# Substitutions in a minibinder against a universal stress protein

Target, the universal stress protein of Vagococcus acidifermentans: MISLKEALTLAKNIHHILVGFDGSEQSKKALKHARSLADFAVSRVTVMQVFEPSTFSPSDTIMLEAIKKFHKEEDMRVRKEIRELTKQLDFPETVTVDILTKRGTPKRDIVAYAKHHQVDLIVVGATGTHGVERVLIGSTTSYILNHAHCNVLIVK

Starting binder, 72 residues: MSLSFEFRGESEEEVRKIAEFALSLYEELLEEIDNDPSLSDEEKERKKEQVQTMIILMIANAAKKNVVITVD

Predicted structure:
């Protein structure tokens, strides 16, 4: 049997954790789990939120500028929320905490980022902002667990 | 405080046995914590969280990259 220290010193130690975030309670729990994992050999935690595209696409320049301003304000609010949460969690100084927001397709962009940046573990909530149904695994999380190149921790 | 895992592809039998052992160890440690009369409810929760983190790390490091771990 491998001791805890031996398990943590294996050549495939977890160094970079990617947290999929959408502001749901389960995504906040996922961030707390990443914080607990950061007490061990972890050097980087990236907290990533991907906003889905707008459902309308106006051609009017004034409307396009209004949408751009709204997206910038939304990005600023979410980045502030994530910064406050990570500050409250008090990550070790040896851990780099990145906050990444972008527009795109959450399930695909999370998996692609993890692959391109050699993420060792993806941590996500079982569901996002779902209602009160008995859905155990949301569609975004289902896609991630089936397509990720690395280990996945699902937090309920 | 449930914890489970599933491999998404090929896994060496030895690796799967290590993960299964870690899960059985998790269940034993949780029960031991719950039955310890010297611990307050707050102390029990803190120790269970520490044990859960330890077990997640054991499974993830043994599995390398093809495991899905679920915690509740």
């Amino acid at each position: 049997m491998i001791s805890l220290k031996e398990a943590l010193t294996l050549a495939k130690n977890i160094h970079h954790i990617l947290v999929g975030f959408d502001g749901s309670e389960q995504s906040k729990k996922a961030l707390k789990h990443a914080r607990s994992l950061a007490d061990f050999a972890v050097s980087r935690v990236t907290v990533m939120q991907v906003f889905e595209p707008s459902t309308f696409s106006p051609s009017d320049t004034i409307m396009l500028e209004a949408i751009k301003k709204f997206h910038k304000e939304e990005d600023m609010r979410v980045r502030k929320e994530i910064r406050e949460l990570t500050k409250q969690l008090d990550f070790p100084e040896t851990v780099t905490v990145d906050i990444l927001t972008k527009r795109g397709t959450p399930k695909r962009d999370i998996v692609a980022y993890a692959k391109h940046h050699q993420v060792d573990l993806i941590v996500v909530g079982a569901t996002g902002t779902h209602g009160v149904e008995r859905v155990l695994i949301g569609s975004t999380t289902s896609y991630i667990l089936n397509h990720a190149h690395c280990n996945v921790l699902i937090v309920k | 405080m449930s914890l489970s895992f599933e491999f998404r592809g090929e896994s060496e039998e030895e690796v799967r046995k290590i993960a299964e052992f870690a899960l059985s160890l998790y269940e034993e440690l949780l029960e031991e914590i719950d039955n310890d009369p010297s611990l307050s409810d707050e102390e029990k929760e803190r120790k269970k969280e520490q044990v859960q983190t330890m077990i997640i790390l054991m499974i993830a490091n043994a599995a390398k990259k093809n495991v899905v771990i679920t915690v509740d």

The binder's second helix lies against a largely hydrophobic target surface that includes Leu4, Leu10, Leu37 and Phe40. A loop then passes target Asn151, and the binder's final strand pairs with target residues Val152 to Lys156.

All complexes here are computer models, and the binding outcomes drawn from them are predictions, not measurements. Each variant is built on and compared with the current lead, initially the starting binder. Substitutions always refer to the binder.

## Variant 1: p.Asn61Ser and p.Lys64Gln

Q: Asn61, in the second helix, rests on target Leu10, and loop residue Lys64 forms a backbone hydrogen bond with target Asn151. What do serine and glutamine do here?

A: The pair is predicted to boost binding greatly and becomes the current lead. Ser61 still touches Leu10 and adds a hydrogen bond to its backbone, Gln64 keeps the Asn151 bond, and binder Leu29 meets target Met1. The short hydroxyl side chain may suit this close approach, though neither substitution is tested alone.

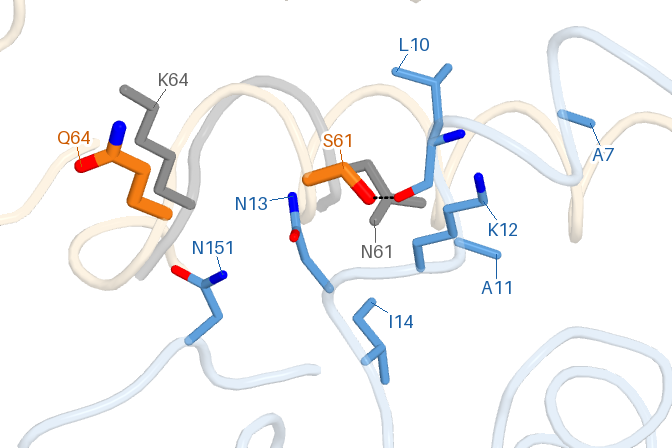
Close-up of p.Asn61Ser and p.Lys64Gln near Leu10 and Asn151, with old side chains gray, new ones orange and target residues blue. Each close-up shows one of several predicted models, with close polar atoms joined by dashes; the discussion ignores those that don't recur across predictions.

## Variant 2: p.Glu32Asp and p.Val68Thr

Q: Glu32, in the first helix, grazes target Met1, while strand residue Val68 packs against target Leu145 and Ile154. How do a shorter acid and a hydroxyl fare?

A: They are expected to reduce affinity. Asp32 has no stable contact, and Thr68 keeps valine's partners. A polar group between hydrophobic side chains may be the cost.

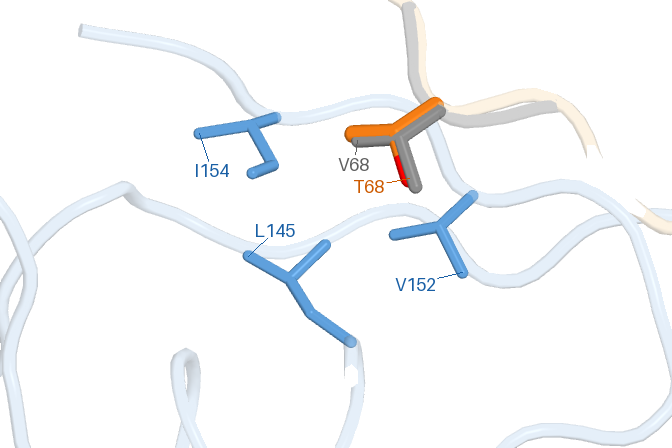
p.Val68Thr beside target Leu145, Val152 and Ile154.

## Variant 3: p.Leu29Ile and p.Lys65Ile

Q: Leu29 lies on target Met1, and loop residue Lys65 now only brushes target His149, Cys150 and Asn151. What if both become isoleucine?

A: The modelled interaction gets much weaker. Ile29 loses Met1, although Ile65 makes backbone hydrogen bonds with Asn151. Branching so near the backbone could strain the helix or loop.

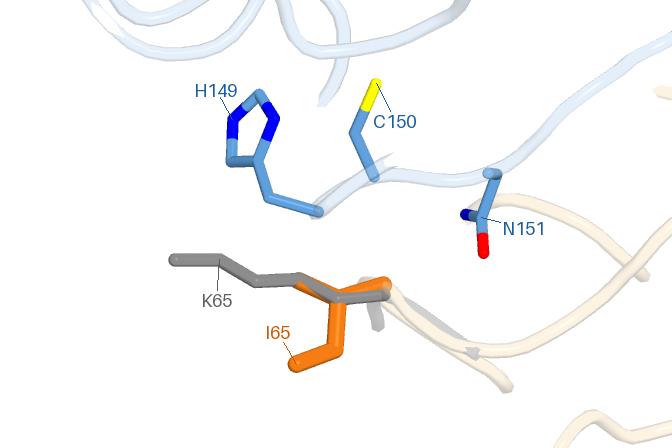
p.Lys65Ile beside target His149, Cys150 and Asn151.

## Variant 4: p.Leu29Phe and p.Glu32Lys

Q: Leu29 and, more faintly, Glu32 both touch target Met1. What follows from an aromatic ring and a reversed charge?

A: This is expected to hurt. Neither new residue holds a target contact, and binder Met58 trades target Ile2 and Leu10 for Ala7, suggesting disturbed packing around the target's N-terminus.

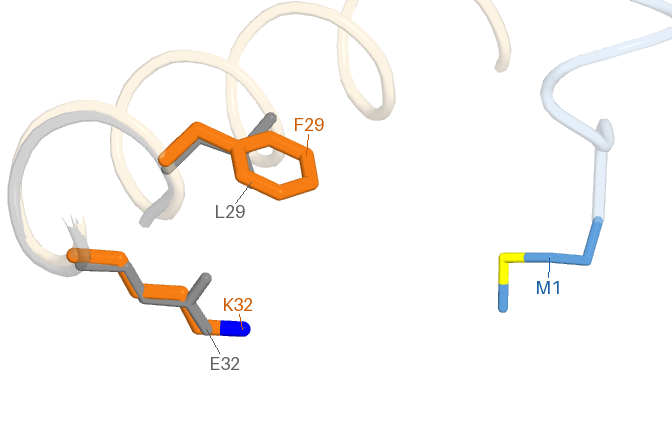
p.Leu29Phe and p.Glu32Lys near target Met1.

## Variant 5: p.Thr70Val

Q: Strand residue Thr70 contacts target Ile154 and Lys156. Does swapping its hydroxyl for a methyl matter?

A: Predicted binding is essentially unchanged, and the current lead stays. Val70 touches the same residues, so shape probably matters more than the hydroxyl.

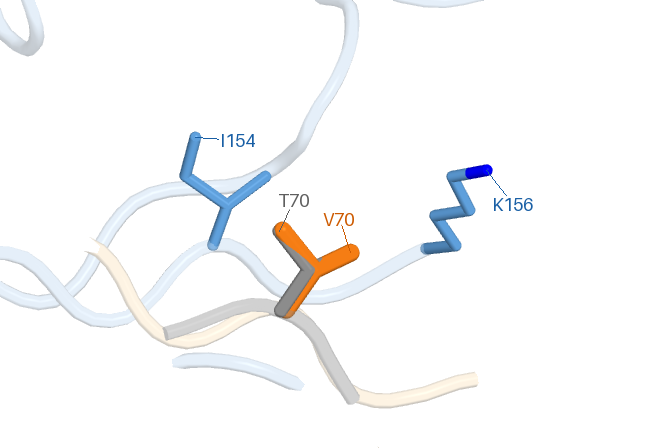
p.Thr70Val against target Ile154 and Lys156.

## Variant 6: p.Ala60Asp and p.Lys65Met

Q: Helix residue Ala60 bonds to target Asn151 through its backbone, and Lys65 skims the same region. What do aspartate and methionine bring?

A: They are predicted to diminish binding sharply. No reliable pose emerges, so new contacts cannot be read. Burying a charge near the target's hydrophobic surface is one plausible cause.

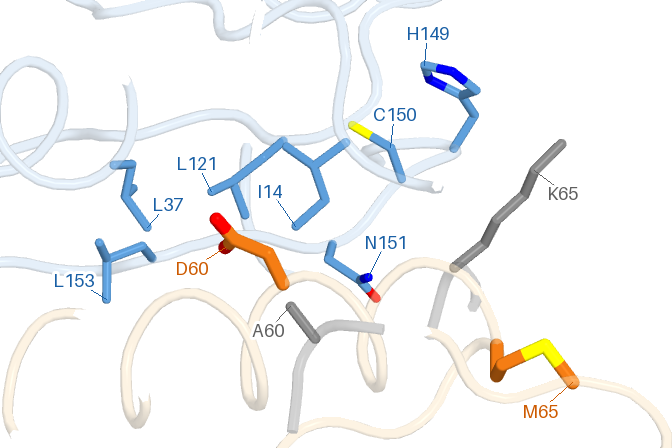
p.Ala60Asp and p.Lys65Met, laid onto the earlier design's pose, near target Ile14, Asn151 and Leu153.

## Variant 7: p.Lys65Arg and p.Asn66Tyr

Q: Lys65 lightly touches target residues 149 to 151, and Asn66 has a backbone hydrogen bond with Asn151. How does the loop respond to larger residues?

A: Expected affinity falls steeply. The model finds no convincing placement for the binder, perhaps because the added bulk disrupts the turn into its strand.

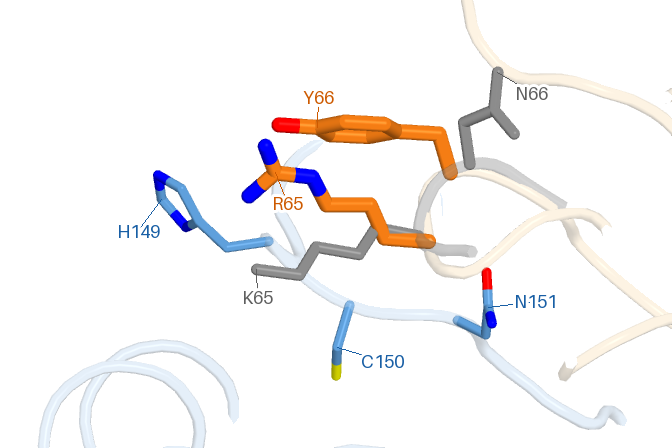
p.Lys65Arg and p.Asn66Tyr with target His149, Cys150 and Asn151.

## Variant 8: p.Leu57Phe and p.Val68Thr

Q: Helix residue Leu57 nestles among target Ala11, Leu37 and Phe40, and Val68 meets Leu145 and Ile154. What happens with phenylalanine and threonine?

A: The modelled interaction gets weaker. Phe57 keeps Phe40 and reaches Ile14 but leaves Ala11 and Leu37, while Thr68 retains its partners. The ring may fit poorly, although Thr68, shared with variant 2, could also be responsible.

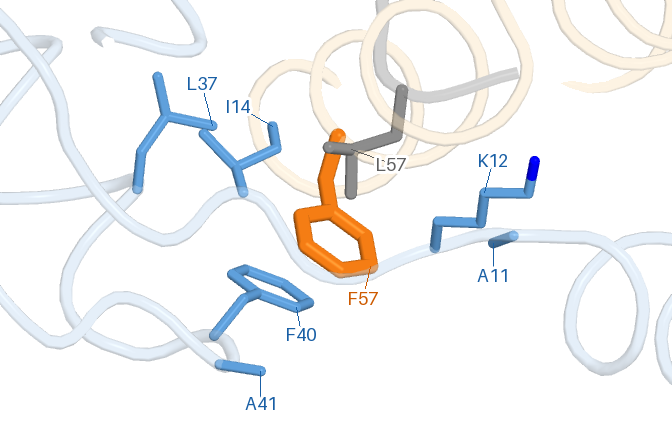
p.Leu57Phe among target Ala11, Ile14, Leu37 and Phe40.

## Variant 9: p.Arg8Val and p.Glu49Leu

Q: Loop residue Arg8 hydrogen-bonds to the backbone of target Leu145, Ala148 and Cys150, while helix residue Glu49 has no lasting contact. What if both turn hydrophobic?

A: The change is expected to reduce affinity. Val8 only grazes Leu145, and Leu49 grazes target Ser36. Such light contacts probably cannot replace arginine's bonds to backbone carbonyls.

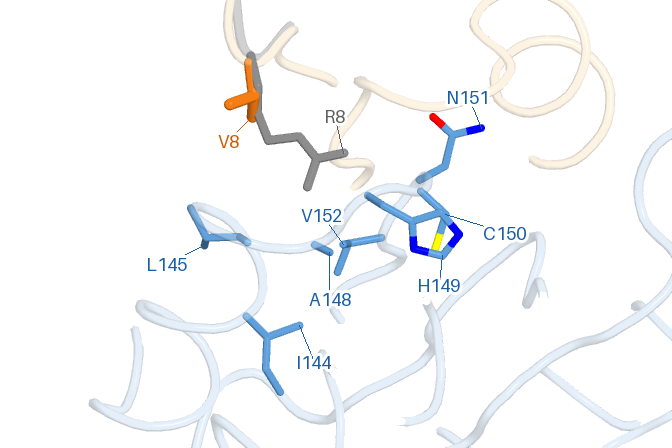
p.Arg8Val near target Leu145, Ala148 and Cys150.

## Variant 10: p.Arg8Phe and p.Glu49Asp

Q: Arg8 bonds to the target backbone around Ala148, and Glu49 lacks a steady partner. How do a ring and a shorter acid compare?

A: They are expected to hurt badly. Phe8 merely brushes target Leu145 and Asn146, and Asp49 finds no partner. Bulk apparently cannot stand in for a hydrogen-bond donor.

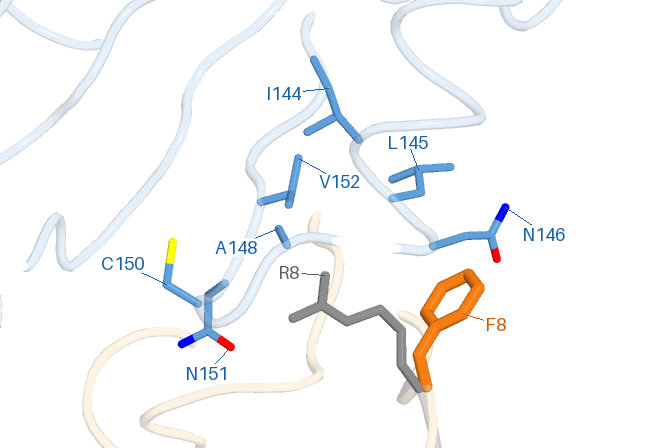
p.Arg8Phe near target Leu145, Asn146 and Ala148.

## Variant 11: p.Gln64Arg

Q: Gln64 has a backbone hydrogen bond with target Asn151. What is the effect of arginine alone?

A: It is predicted to diminish binding greatly. The bond survives, so the contacts do not explain the loss. The starting binder's Lys64 was also positive, hinting that this charge is unfavorable here.

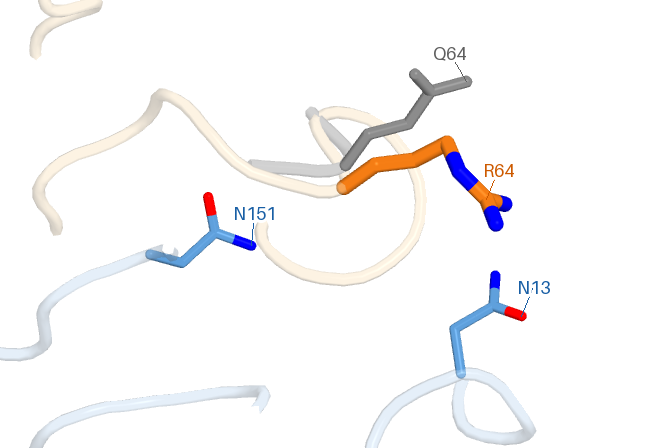
p.Gln64Arg near target Asn13 and Asn151.

## Variant 12: p.Lys65Gly

Q: Lys65 makes only glancing contact with target His149, Cys150 and Asn151. What does removing its side chain do?

A: This is expected to enhance affinity, and the variant becomes the current lead. Gly65 forms a backbone hydrogen bond with Asn151, although Gln64 loses its own and Leu29 leaves Met1. Since Ile65 also bonded to Asn151, the likelier advantage is glycine's freedom to adopt backbone angles that strain other residues.

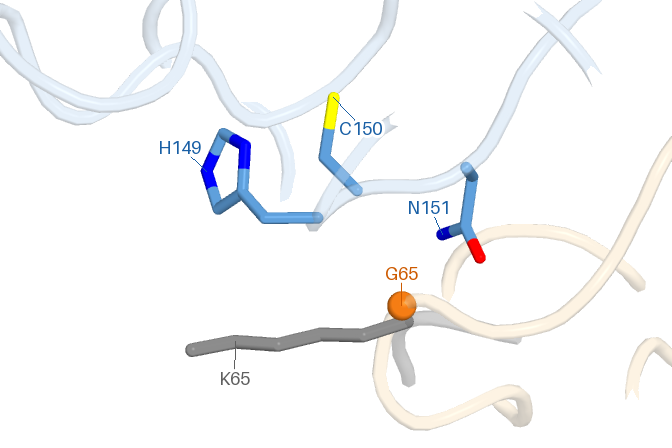
p.Lys65Gly beside target His149, Cys150 and Asn151.

## Variant 13: p.Ile56Pro

Q: Ile56, within the second helix, leans on target Leu153. How does proline fare?

A: The modelled interaction gets far weaker, with no trustworthy pose. Proline lacks the amide hydrogen that a helix needs and probably distorts this one.

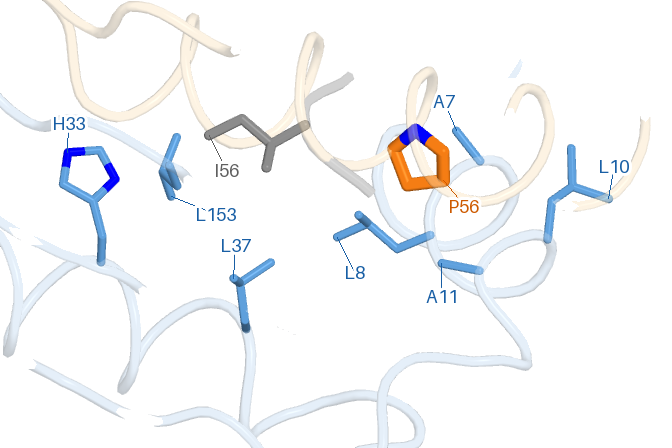
p.Ile56Pro with target His33, Leu37 and Leu153.

## Variant 14: p.Thr53Ala and p.Met58Val

Q: In the second helix, Thr53 contacts target Ser36, Leu37 and Phe40, and Met58 touches Ala7. What if both shrink?

A: The pair is expected to help and becomes the current lead. Both positions keep their partners, while binder Ile56 gains Leu37 and Ala60 packs against Ile14 and Asn151, though Val68 leaves Leu145. Smaller side chains may let the helix settle closer, but their separate contributions are unknown.

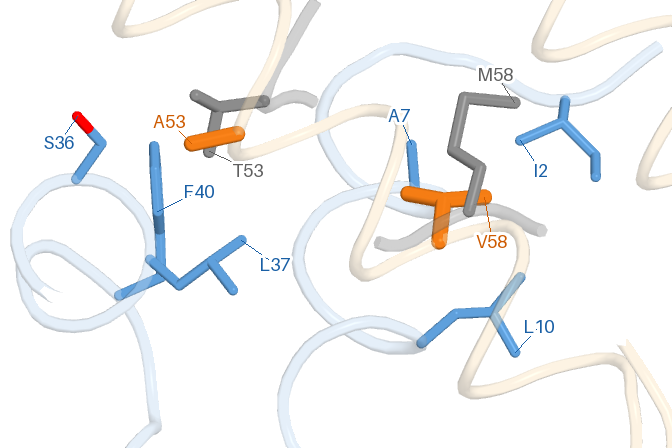
p.Thr53Ala and p.Met58Val near target Ala7, Ser36, Leu37 and Phe40.

## Variant 15: p.Arg8Thr and p.Ala60Phe

Q: Arg8 bonds to the target backbone, and Ala60 sits against target Ile14 and Asn151. What comes of shortening one and enlarging the other?

A: Predicted affinity drops sharply. Thr8 has no stable contact. Phe60 additionally reaches target Leu121, Val152 and Leu153, but binder Asn66 and Val67 lose their bonds to Asn151. The ring may pry the loop away, compounding the loss of arginine.

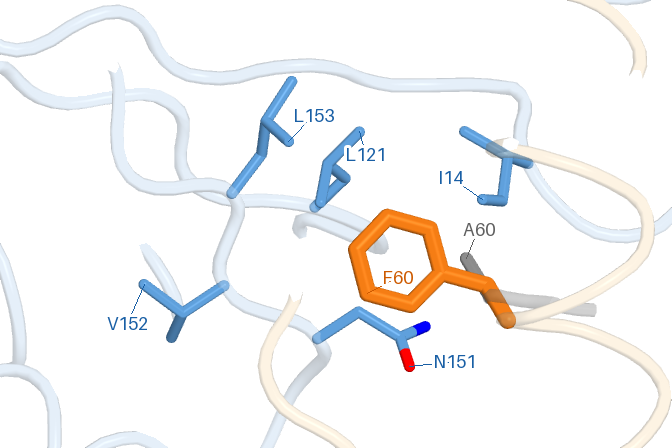
p.Ala60Phe among target Ile14, Leu121, Asn151 and Leu153.

## Variant 16: p.Ile56Tyr and p.Ser61Tyr

Q: Ile56 packs against target Leu37 and Leu153, and Ser61 bonds to the Leu10 backbone. What do tyrosines do at both positions?

A: They are predicted to diminish binding severely. Tyr56 adds a hydrogen bond to target His33, but binder Val71 loses Leu153. Tyr61 touches Leu10 and Asn13 without serine's bond. Crowding probably outweighs the new contacts.

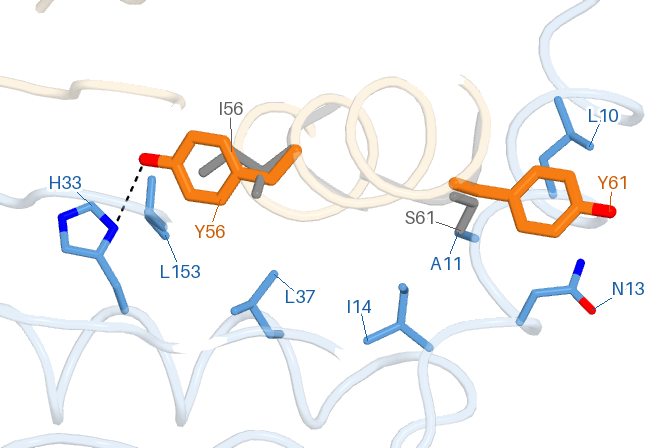
p.Ile56Tyr and p.Ser61Tyr near target Leu10, Asn13, His33 and Leu153.

## Variant 17: p.Arg8Lys and p.Gly65Asn

Q: Arg8 bonds to the target backbone around Ala148, and Gly65 to Asn151. How do lysine and asparagine perform?

A: The modelled interaction gets much weaker, and the binder shifts position. Lys8 now meets target Thr55, and Asn65 has no steady partner. Either substitution could be responsible, though losing glycine fits the earlier loop results.

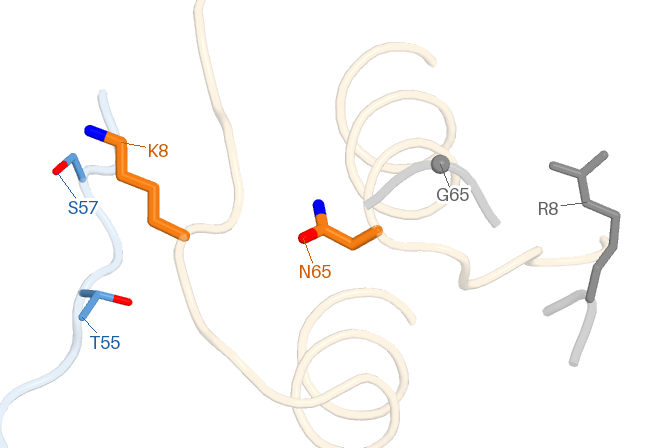
p.Arg8Lys and p.Gly65Asn with target Thr55 and Ser57, the old binder laid onto the new pose.

## Variant 18: p.Glu12Ser and p.Met54Ile

Q: Loop residue Glu12 has no regular target contact, while helix residue Met54 lies on target Leu4, Leu8 and Phe40. What do serine and isoleucine change?

A: Expected affinity stays about level, so the current lead is kept. Ser12 remains unengaged, and Ile54 keeps methionine's partners and adds Ala7. Binder Ser61 loses Leu10, possibly offsetting that gain.

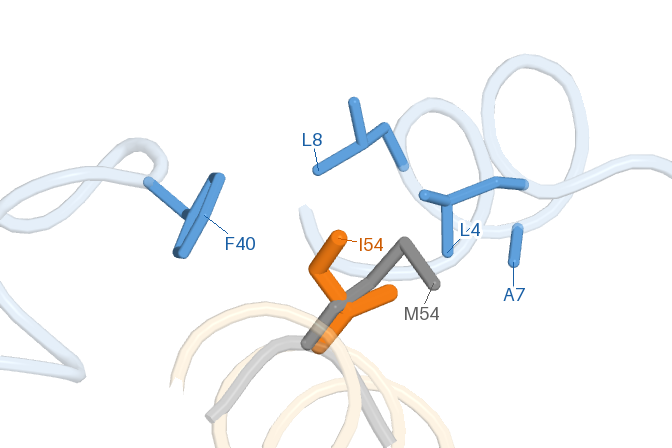
p.Met54Ile against target Leu4, Ala7, Leu8 and Phe40.

## Variant 19: p.Arg8Lys

Q: Arg8 bonds to the backbone of target Leu145, Ala148 and Cys150. What does lysine do by itself?

A: Predicted binding barely moves, and the current lead stands. Lys8 keeps the Ala148 and Cys150 bonds, suggesting that a long, positive donor suffices. This points to p.Gly65Asn as the likelier problem in variant 17.

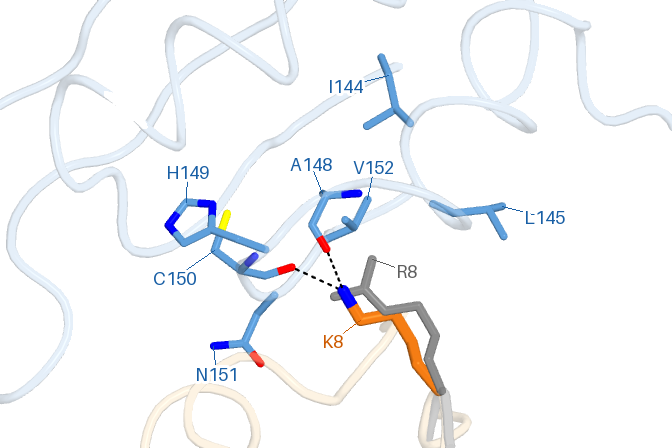
p.Arg8Lys near target Leu145, Ala148 and Cys150.

## What this target wants

The best design is variant 14, which carries p.Thr53Ala, p.Met58Val, p.Asn61Ser, p.Lys64Gln and p.Lys65Gly. It has a confidently modelled interface and is predicted to bind far more strongly than the starting binder.

Final sequence: MSLSFEFRGESEEEVRKIAEFALSLYEELLEEIDNDPSLSDEEKERKKEQVQAMIILVIASAAQGNVVITVD

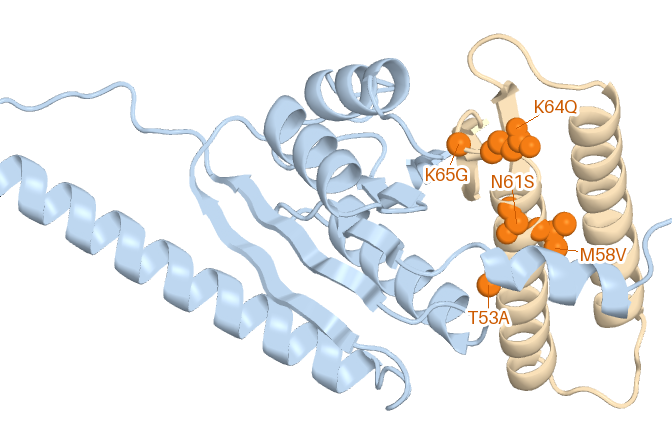
The final complex, with the target pale blue, the binder pale orange and side chains that differ from the start as orange spheres.

The predictions favor a binder whose Val67, Ile69 and Val71 pair backbone to backbone with the target strand from Val152 to Lys156. Position 68 seems to prefer valine, while 70 accepts threonine or valine. The preceding loop, bonded to target Asn151, does best with glutamine at 64 and glycine at 65. Position 8 needs arginine or lysine to reach the target backbone around Ala148 and Cys150.

Along the second helix, the models favor aliphatic side chains at 54, 56, 57 and 58 against the target's hydrophobic surface, with small residues at 53, 60 and 61, where it approaches closely. Binder Phe21 on target Met1 and Ile2, and a salt bridge from binder Glu49 to target Lys32, round out the final interface.

The predictions argue against proline in this helix and arginine at 64. Less certainly, since these substitutions come in pairs, they disfavor rings at 56, 57, 60 or 61, an acid at 60, bulky loop residues, and uncharged replacements at 8.